Engineer: The target is a bacterial pyrimidine/purine nucleoside phosphorylase: MLFSDGTKKTLGIILPGKYSFGTAEKEHMEILGGVLKTLLPGESEWRAFAEGQAFEVAANSRFECEAEGVCDYCCSYIAE

The starting antibody Fv, with its heavy chain (HC) and light chain (LC) each numbered sequentially, is: VH: QVQLVQSGAEVKKPGSSVKVSCKASGDSFNKRGFSWVRQAPGQGLEWMGGIAPFLGITNYAPKFQDTVTITADKSTNTVYMEMRSLRSEDTAVYYCASNDSPSVLSSYLDPWGQGTLVTVSS VL: QSALTQPASVSGSPGQSITISCTGTSSGTVNIDYVSWYQQHPGKAPKLMIFDAIKRASGVSNRFSGSKSGNTASLTISGLQVEDEADYYCSSEDFRLEVYVFGGGTKLTVL

Modelled complex:
Amino acid sequence: MLFSDGTKKTLGIILPGKYSFGTAEKEHMEILGGVLKTLLPGESEWRAFAEGQAFEVAANSRFECEAEGVCDYCCSYIAE
Amino acid sequence: QVQLVQSGAEVKKPGSSVKVSCKASGDSFNKRGFSWVRQAPGQGLEWMGGIAPFLGITNYAPKFQDTVTITADKSTNTVYMEMRSLRSEDTAVYYCASNDSPSVLSSYLDPWGQGTLVTVSS
Amino acid sequence: QSALTQPASVSGSPGQSITISCTGTSSGTVNIDYVSWYQQHPGKAPKLMIFDAIKRASGVSNRFSGSKSGNTASLTISGLQVEDEADYYCSSEDFRLEVYVFGGGTKLTVL
């Protein structure tokens, strides 16, 4: 989705499983439902994010995540 | 643990097609992405493309996008790479390789298949 | 231009340490934080040695280590052994094109 101010957002669902996601642009990930365990770039500890929580991932990066149940999210793409 | 076993060597004429298979055993097929990497004699490694069977997603390197088709058969846990319009320059060992994520790409490829030699000559 | 540049060859003597470099040709295309290193003996498939620039793959000797500085990732082999003689490739993801890129490879000779 593209907004009138030029922001881009994606709504999505993560099914149970382990995933590795790459970023072309900086991303703001807001969890709308469920729990997403995430290993952020440069960190050694996994962090859990639930409904209403968010995290950011730098451009040209990769983060790991794991969902035990269904997780839905809003991802905003941030130009730098 | 997963093992990748590829189909046997092929000899092809220029202008024909080849379809190489890669059967995954052991681990869950739907939890992995698969890539095809080729290596011409005496040359380096070249990524051709990949597939995430669970998500139904494929990515191709631009060089191969018009001549290569990568598919998967979930009922047999097998990934295929078909290359069309073969030329002598396509003589190479073709490897399949896997990651441990249902995404096409991850930070690495492990394990690798044993490789399939495709020879294209008149 | 997502090329990764490696030296064509390096050499060392048994017991010494050697380092193989992997330099990105464009800083905006490749992030060396996600470089992987593969060892390939003649006639064999590549074997994953290092991923995410610094992490050793399972079962890989601690003589193999990865490091990064600036726009360069490095593979260091300490206590060099004859069996380490092989070709070494670095690789990384191009995050915009969504493809893997391999370096040209480095032939390691153990003298």

Analyst: Every structure and binding outcome here is a prediction from a modelled interface, with nothing measured.

Engineer: Round 1 pairs HC Leu105Tyr with LC Tyr34Asp. What happens?

Analyst: Predicted binding is weaker, so the starting design remains the parent. There, HC Leu105 in CDR-H3 hydrogen-bonds through its backbone to target Arg62. LC Tyr34 in CDR-L1 lies against target Ser61 and Arg62 and hydrogen-bonds to the Arg62 backbone. The variant has no reliable pose, and either mutation could be responsible.

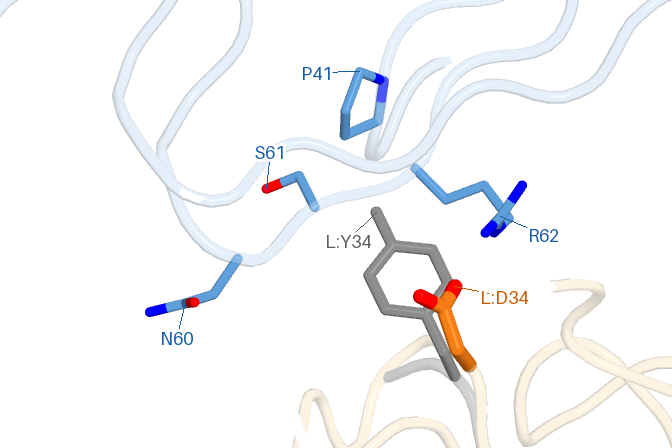
LC Tyr34Asp is overlaid on the parent's pose near target Asn60, Ser61 and Arg62, with the old side chain gray, the new one orange and target residues blue. Here and below, any dashes link polar atoms that lie close in one sampled model; the text counts only contacts that most of the models share.

Engineer: What about LC Asn31Ser with LC Glu93Trp?

Analyst: The pair gives weaker predicted binding and is dropped. LC Asn31 rests on target Asn60 and hydrogen-bonds to its backbone, while LC Glu93 in CDR-L3 forms a salt bridge with target Arg62. Serine has less reach and tryptophan has no charge, so both contacts may suffer, but the model cannot place this variant with confidence.

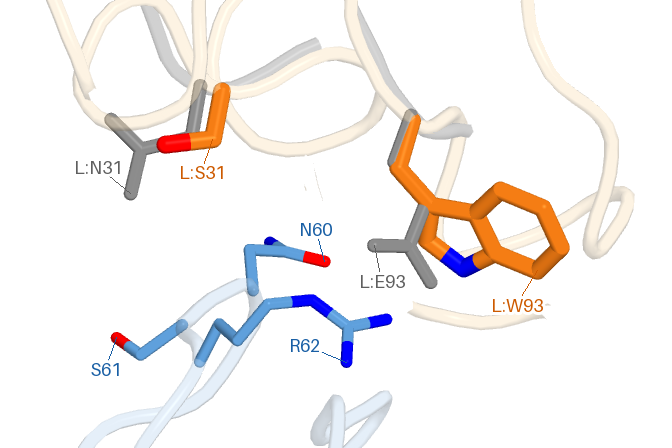
LC Asn31Ser and Glu93Trp are overlaid on the parent's pose beside target Asn60, Ser61 and Arg62.

Engineer: Round 3 combines HC Ser101Tyr and LC Tyr34Ile.

Analyst: Binding is predicted to be weaker, and the parent stays. HC Ser101 in CDR-H3 hydrogen-bonds to the backbone of target Ser20, where a tyrosine may be too bulky. Isoleucine at LC 34 lacks both the ring and the hydroxyl. With no dependable pose, the two effects cannot be separated.

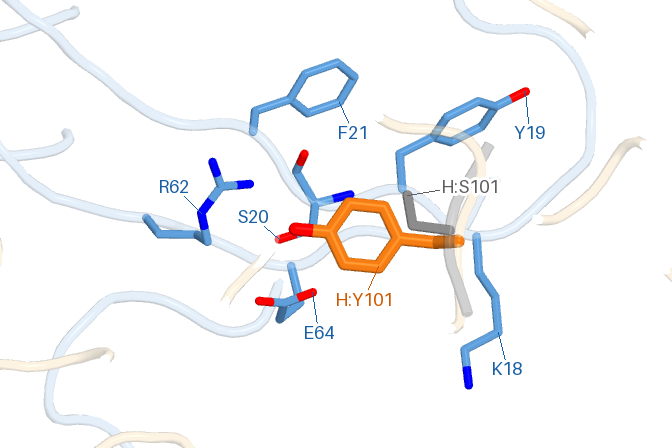
HC Ser101Tyr is overlaid on the parent's pose near target Lys18, Tyr19, Ser20 and Phe21.

Engineer: And HC Ser101Asp alone?

Analyst: It is set aside, with weaker predicted binding. Aspartate replaces the small neutral side chain at target Ser20 with a charged one that normally cannot donate a hydrogen bond. The negative charge may suit this spot poorly, though there is no trustworthy pose to show why.

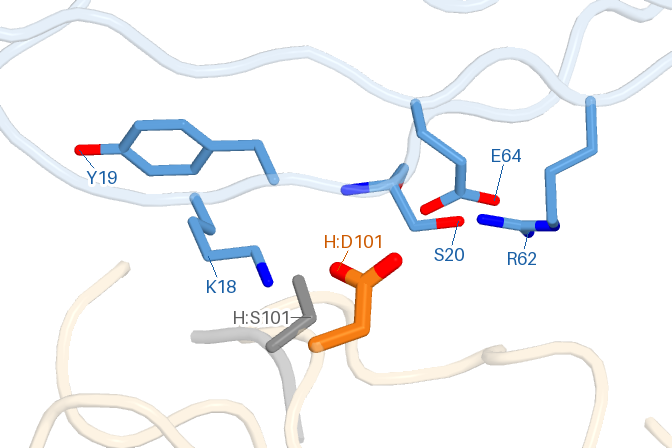
HC Ser101Asp is overlaid on the parent's pose near target Lys18, Tyr19, Ser20 and Glu64.

Engineer: How does LC Tyr34Ser fare by itself?

Analyst: Predicted binding comes out weaker, so tyrosine stays. No convincing pose emerges. Serine keeps a hydroxyl but holds it much closer to the main chain, which suggests that target Ser61 and Arg62 need the ring's reach and packing surface.

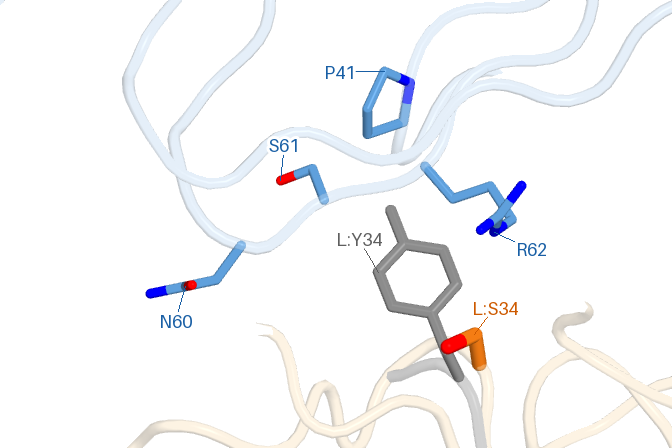
LC Tyr34Ser is overlaid on the parent's pose near target Pro41, Ser61 and Arg62.

Engineer: Round 6 brings LC Gly28Arg and LC Tyr34Arg.

Analyst: The prediction is weaker binding, and neither is kept. LC Gly28 in CDR-L1 only grazes target Asn60. Arginine at LC 34 has reach, but it would replace an aromatic ring with a positive charge beside target Arg62. Repulsion is plausible, though the pose is unresolved and either mutation may contribute.

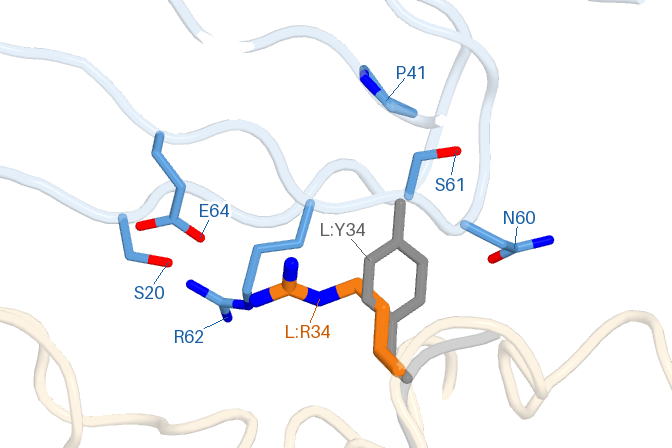
LC Tyr34Arg is overlaid on the parent's pose near target Ser61, Arg62 and Glu64.

Engineer: What do HC Ser101Thr and HC Leu105Ile do together?

Analyst: Predicted binding is essentially unchanged, so the parent is retained. HC Thr101 packs against target Ser20 in place of the serine's hydrogen bond, suggesting that this bond is replaceable. HC Ile105 preserves the hydrogen bond to target Arg62, which comes from the binder's backbone and so need not depend on leucine.

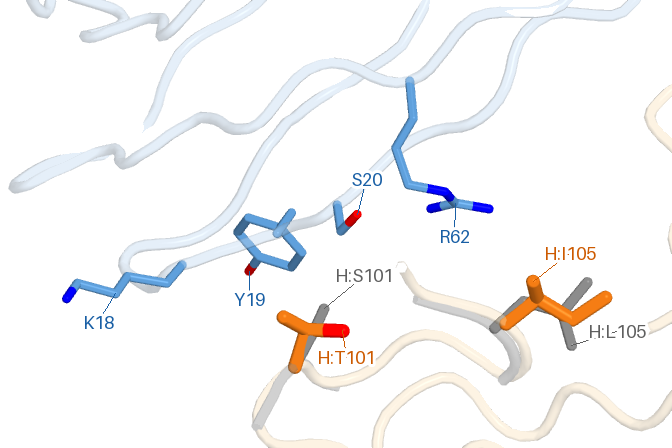
HC Ser101Thr and Leu105Ile are shown with target Lys18, Tyr19, Ser20 and Arg62.

Engineer: Round 8 is HC Pro102Leu with LC Gly28Ser.

Analyst: Predicted binding is much stronger, and this variant becomes the parent. HC Pro102 in CDR-H3 packed against target Tyr19. Leucine contacts both Tyr19 and Gly17 and adds a backbone-to-backbone hydrogen bond with target Lys18. Unlike proline, it has a backbone NH to offer a strand.

Nearby, HC Asp100 gains a salt bridge with target Lys18, and HC Ser101 trades its bond to target Ser20 for packing against Tyr19. LC Ser28 makes no consistent target contact, so the leucine is the likelier cause, although it is not tested alone.

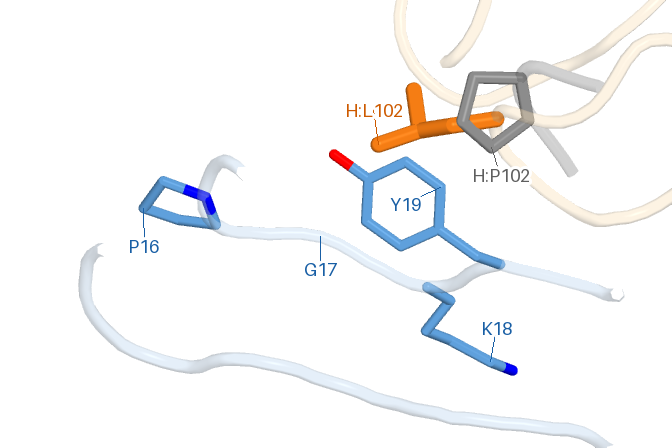
HC Pro102Leu is shown with target Pro16, Gly17, Lys18 and Tyr19.

Engineer: From that parent, what about LC Glu93Arg plus LC Phe95Leu?

Analyst: Much weaker binding is predicted, and both are discarded. Arginine at LC 93 would face target Arg62 with a like charge where there was a salt bridge. LC Phe95 in CDR-L3 spans target Gly22, Thr23, Asn60, Ser61 and Arg62, a patch that leucine may cover less well. The pose is uncertain, so both explanations remain inferences.

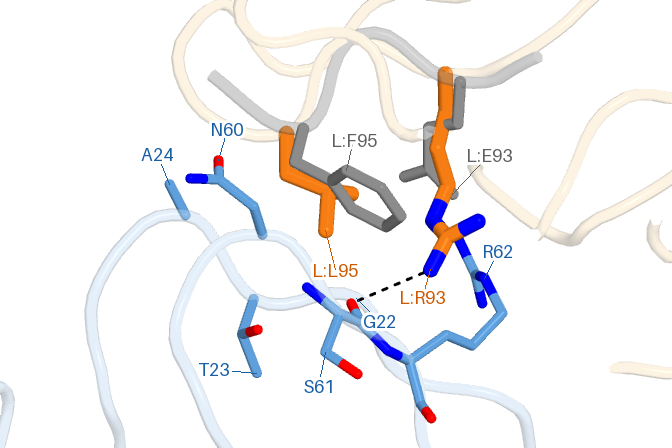
LC Phe95Leu and Glu93Arg are shown with target Gly22, Thr23, Asn60, Ser61 and Arg62.

Engineer: Round 10 pairs LC Tyr34His with LC Phe95Pro.

Analyst: This variant is rejected, with far weaker predicted binding and no reliable pose. Both original rings lie against target Ser61 and Arg62. Histidine is aromatic but shorter than tyrosine, while proline offers little of phenylalanine's surface and constrains the loop. Lost packing is a likely reason, though I cannot divide it between them.

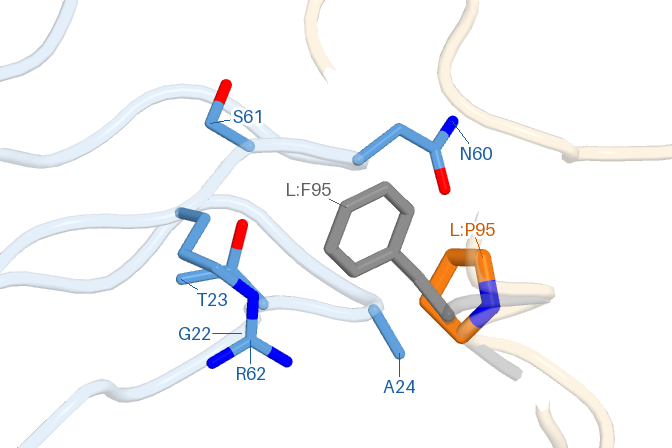
LC Phe95Pro is overlaid on the parent's pose near target Gly22, Thr23, Asn60, Ser61 and Arg62.

Engineer: And HC Phe54Asp with LC Arg96Leu?

Analyst: Predicted binding becomes much weaker, so the parent stands. HC Phe54 in CDR-H2 packs against Leu15 in a target loop, whereas aspartate makes no lasting contact. LC 96 in CDR-L3 just brushes target Ala24 as either arginine or leucine. That points toward the lost hydrophobic contact, without isolating it.

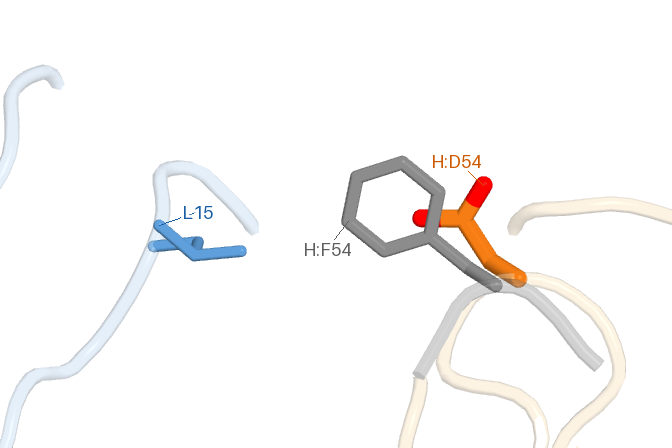
HC Phe54Asp is shown with target Leu15.

Engineer: Round 12 changes only LC Glu93Tyr.

Analyst: On its own it makes predicted binding far weaker, and glutamate stays. Tyrosine cannot form the salt bridge with target Arg62, and the model finds no secure pose. Together with the tryptophan and arginine variants, this suggests a need for negative charge here, although all three replacements are also bulkier.

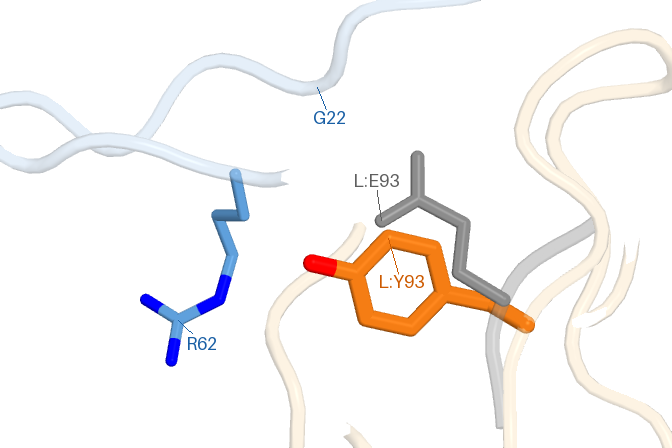
LC Glu93Tyr is shown with target Gly22 and Arg62.

Engineer: What comes of HC Ser101Asn with HC Leu105Arg?

Analyst: Predicted binding is stronger, and both mutations enter the parent. HC Ser101 packed against target Tyr19, and asparagine extends that contact to Lys18. HC Arg105 keeps the backbone hydrogen bond to target Arg62 but brings a like charge close to it, which would ordinarily be unfavorable. The added packing may outweigh that, but the contacts do not settle which mutation helps.

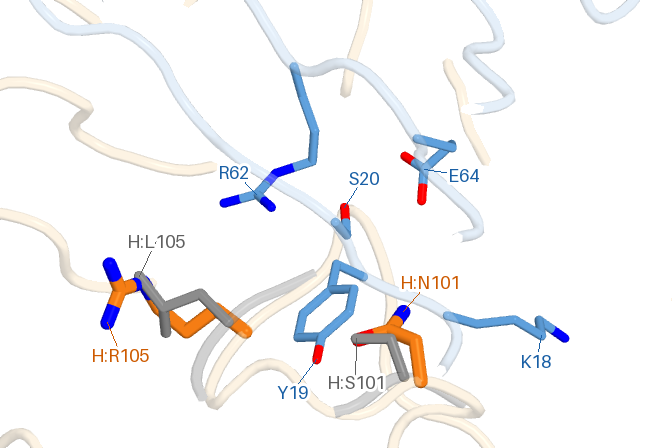
HC Ser101Asn and Leu105Arg are shown with target Lys18, Tyr19, Arg62 and Glu64.

Engineer: Round 14 combines HC Leu55Phe and HC Asp100Leu.

Analyst: The result is much weaker predicted binding, and neither carries forward. HC Leu55 in CDR-H2 sits against target Tyr19, where a larger ring might crowd. HC Asp100 holds target Lys18 through a backbone hydrogen bond and a salt bridge, and leucine cannot supply the latter. Without a credible pose, either explanation is possible.

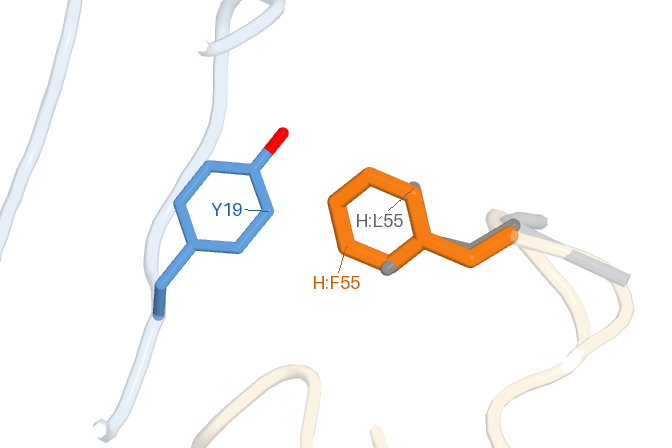
HC Leu55Phe is overlaid on the parent's pose beside target Tyr19.

Engineer: How about HC Asn101Thr?

Analyst: Binding is predicted to be stronger, making this the new parent. Threonine packs against target Lys18 and Tyr19 just as asparagine did, so the contacts alone do not explain the gain. Its compact, branched side chain may fit more snugly. Its appearance in round 7 brought no gain, but positions 102 and 105 were different there.

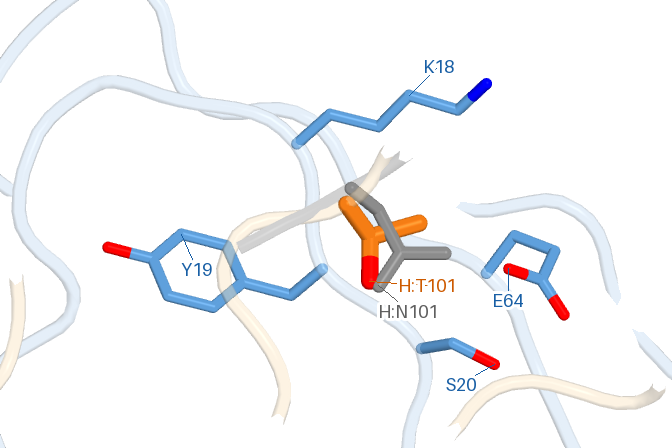
HC Asn101Thr is shown with target Lys18, Tyr19, Ser20 and Glu64.

Engineer: Which design is best overall?

Analyst: The round 15 variant, carrying HC Ser101Thr, HC Pro102Leu, HC Leu105Arg and LC Gly28Ser. Its predicted binding is much stronger than the starting design's, with moderate confidence in the modelled interface. Its sequence is: VH: QVQLVQSGAEVKKPGSSVKVSCKASGDSFNKRGFSWVRQAPGQGLEWMGGIAPFLGITNYAPKFQDTVTITADKSTNTVYMEMRSLRSEDTAVYYCASNDTLSVRSSYLDPWGQGTLVTVSS VL: QSALTQPASVSGSPGQSITISCTGTSSSTVNIDYVSWYQQHPGKAPKLMIFDAIKRASGVSNRFSGSKSGNTASLTISGLQVEDEADYYCSSEDFRLEVYVFGGGTKLTVL

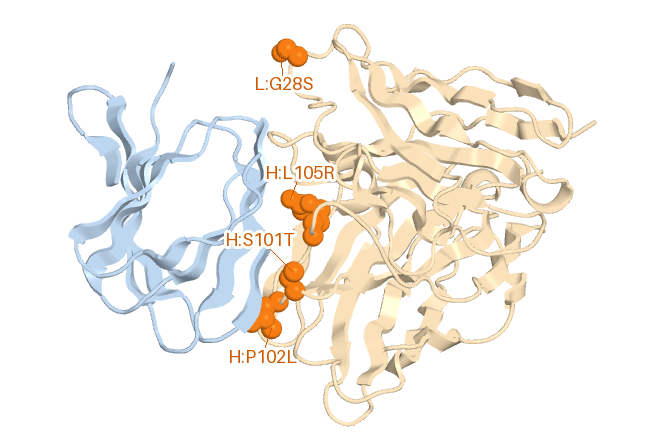
The whole final complex is shown with the target pale blue, the binder pale orange and side chains that differ from the start as orange spheres.

Engineer: So what does this target want from a binder?

Analyst: Along the target strand from Gly17 to Ser20, the predictions favor an acidic HC Asp100 for Lys18, a compact neutral HC Thr101, and HC Leu102 with its hydrophobic packing and backbone hydrogen bond. HC Ser103 bonds to the backbone of target Ser20, while hydrophobic HC Phe54 and Leu55 cover target Leu15 and Tyr19.

Around target Asn60 to Arg62, they favor an acidic LC Glu93, the large aromatic rings of LC Tyr34 and Phe95, and a hydrogen bond from LC Asn31. HC 105 bonds through its backbone and accommodates leucine, isoleucine or arginine.

The clearest things to avoid, each seen in a single mutation, are shrinking LC Tyr34, replacing the acid at LC 93 with an aromatic ring, and putting aspartate at HC 101. The predictions also discourage stripping the ring from HC Phe54 or LC Phe95, or the charge from HC Asp100, though that evidence comes only from paired mutations.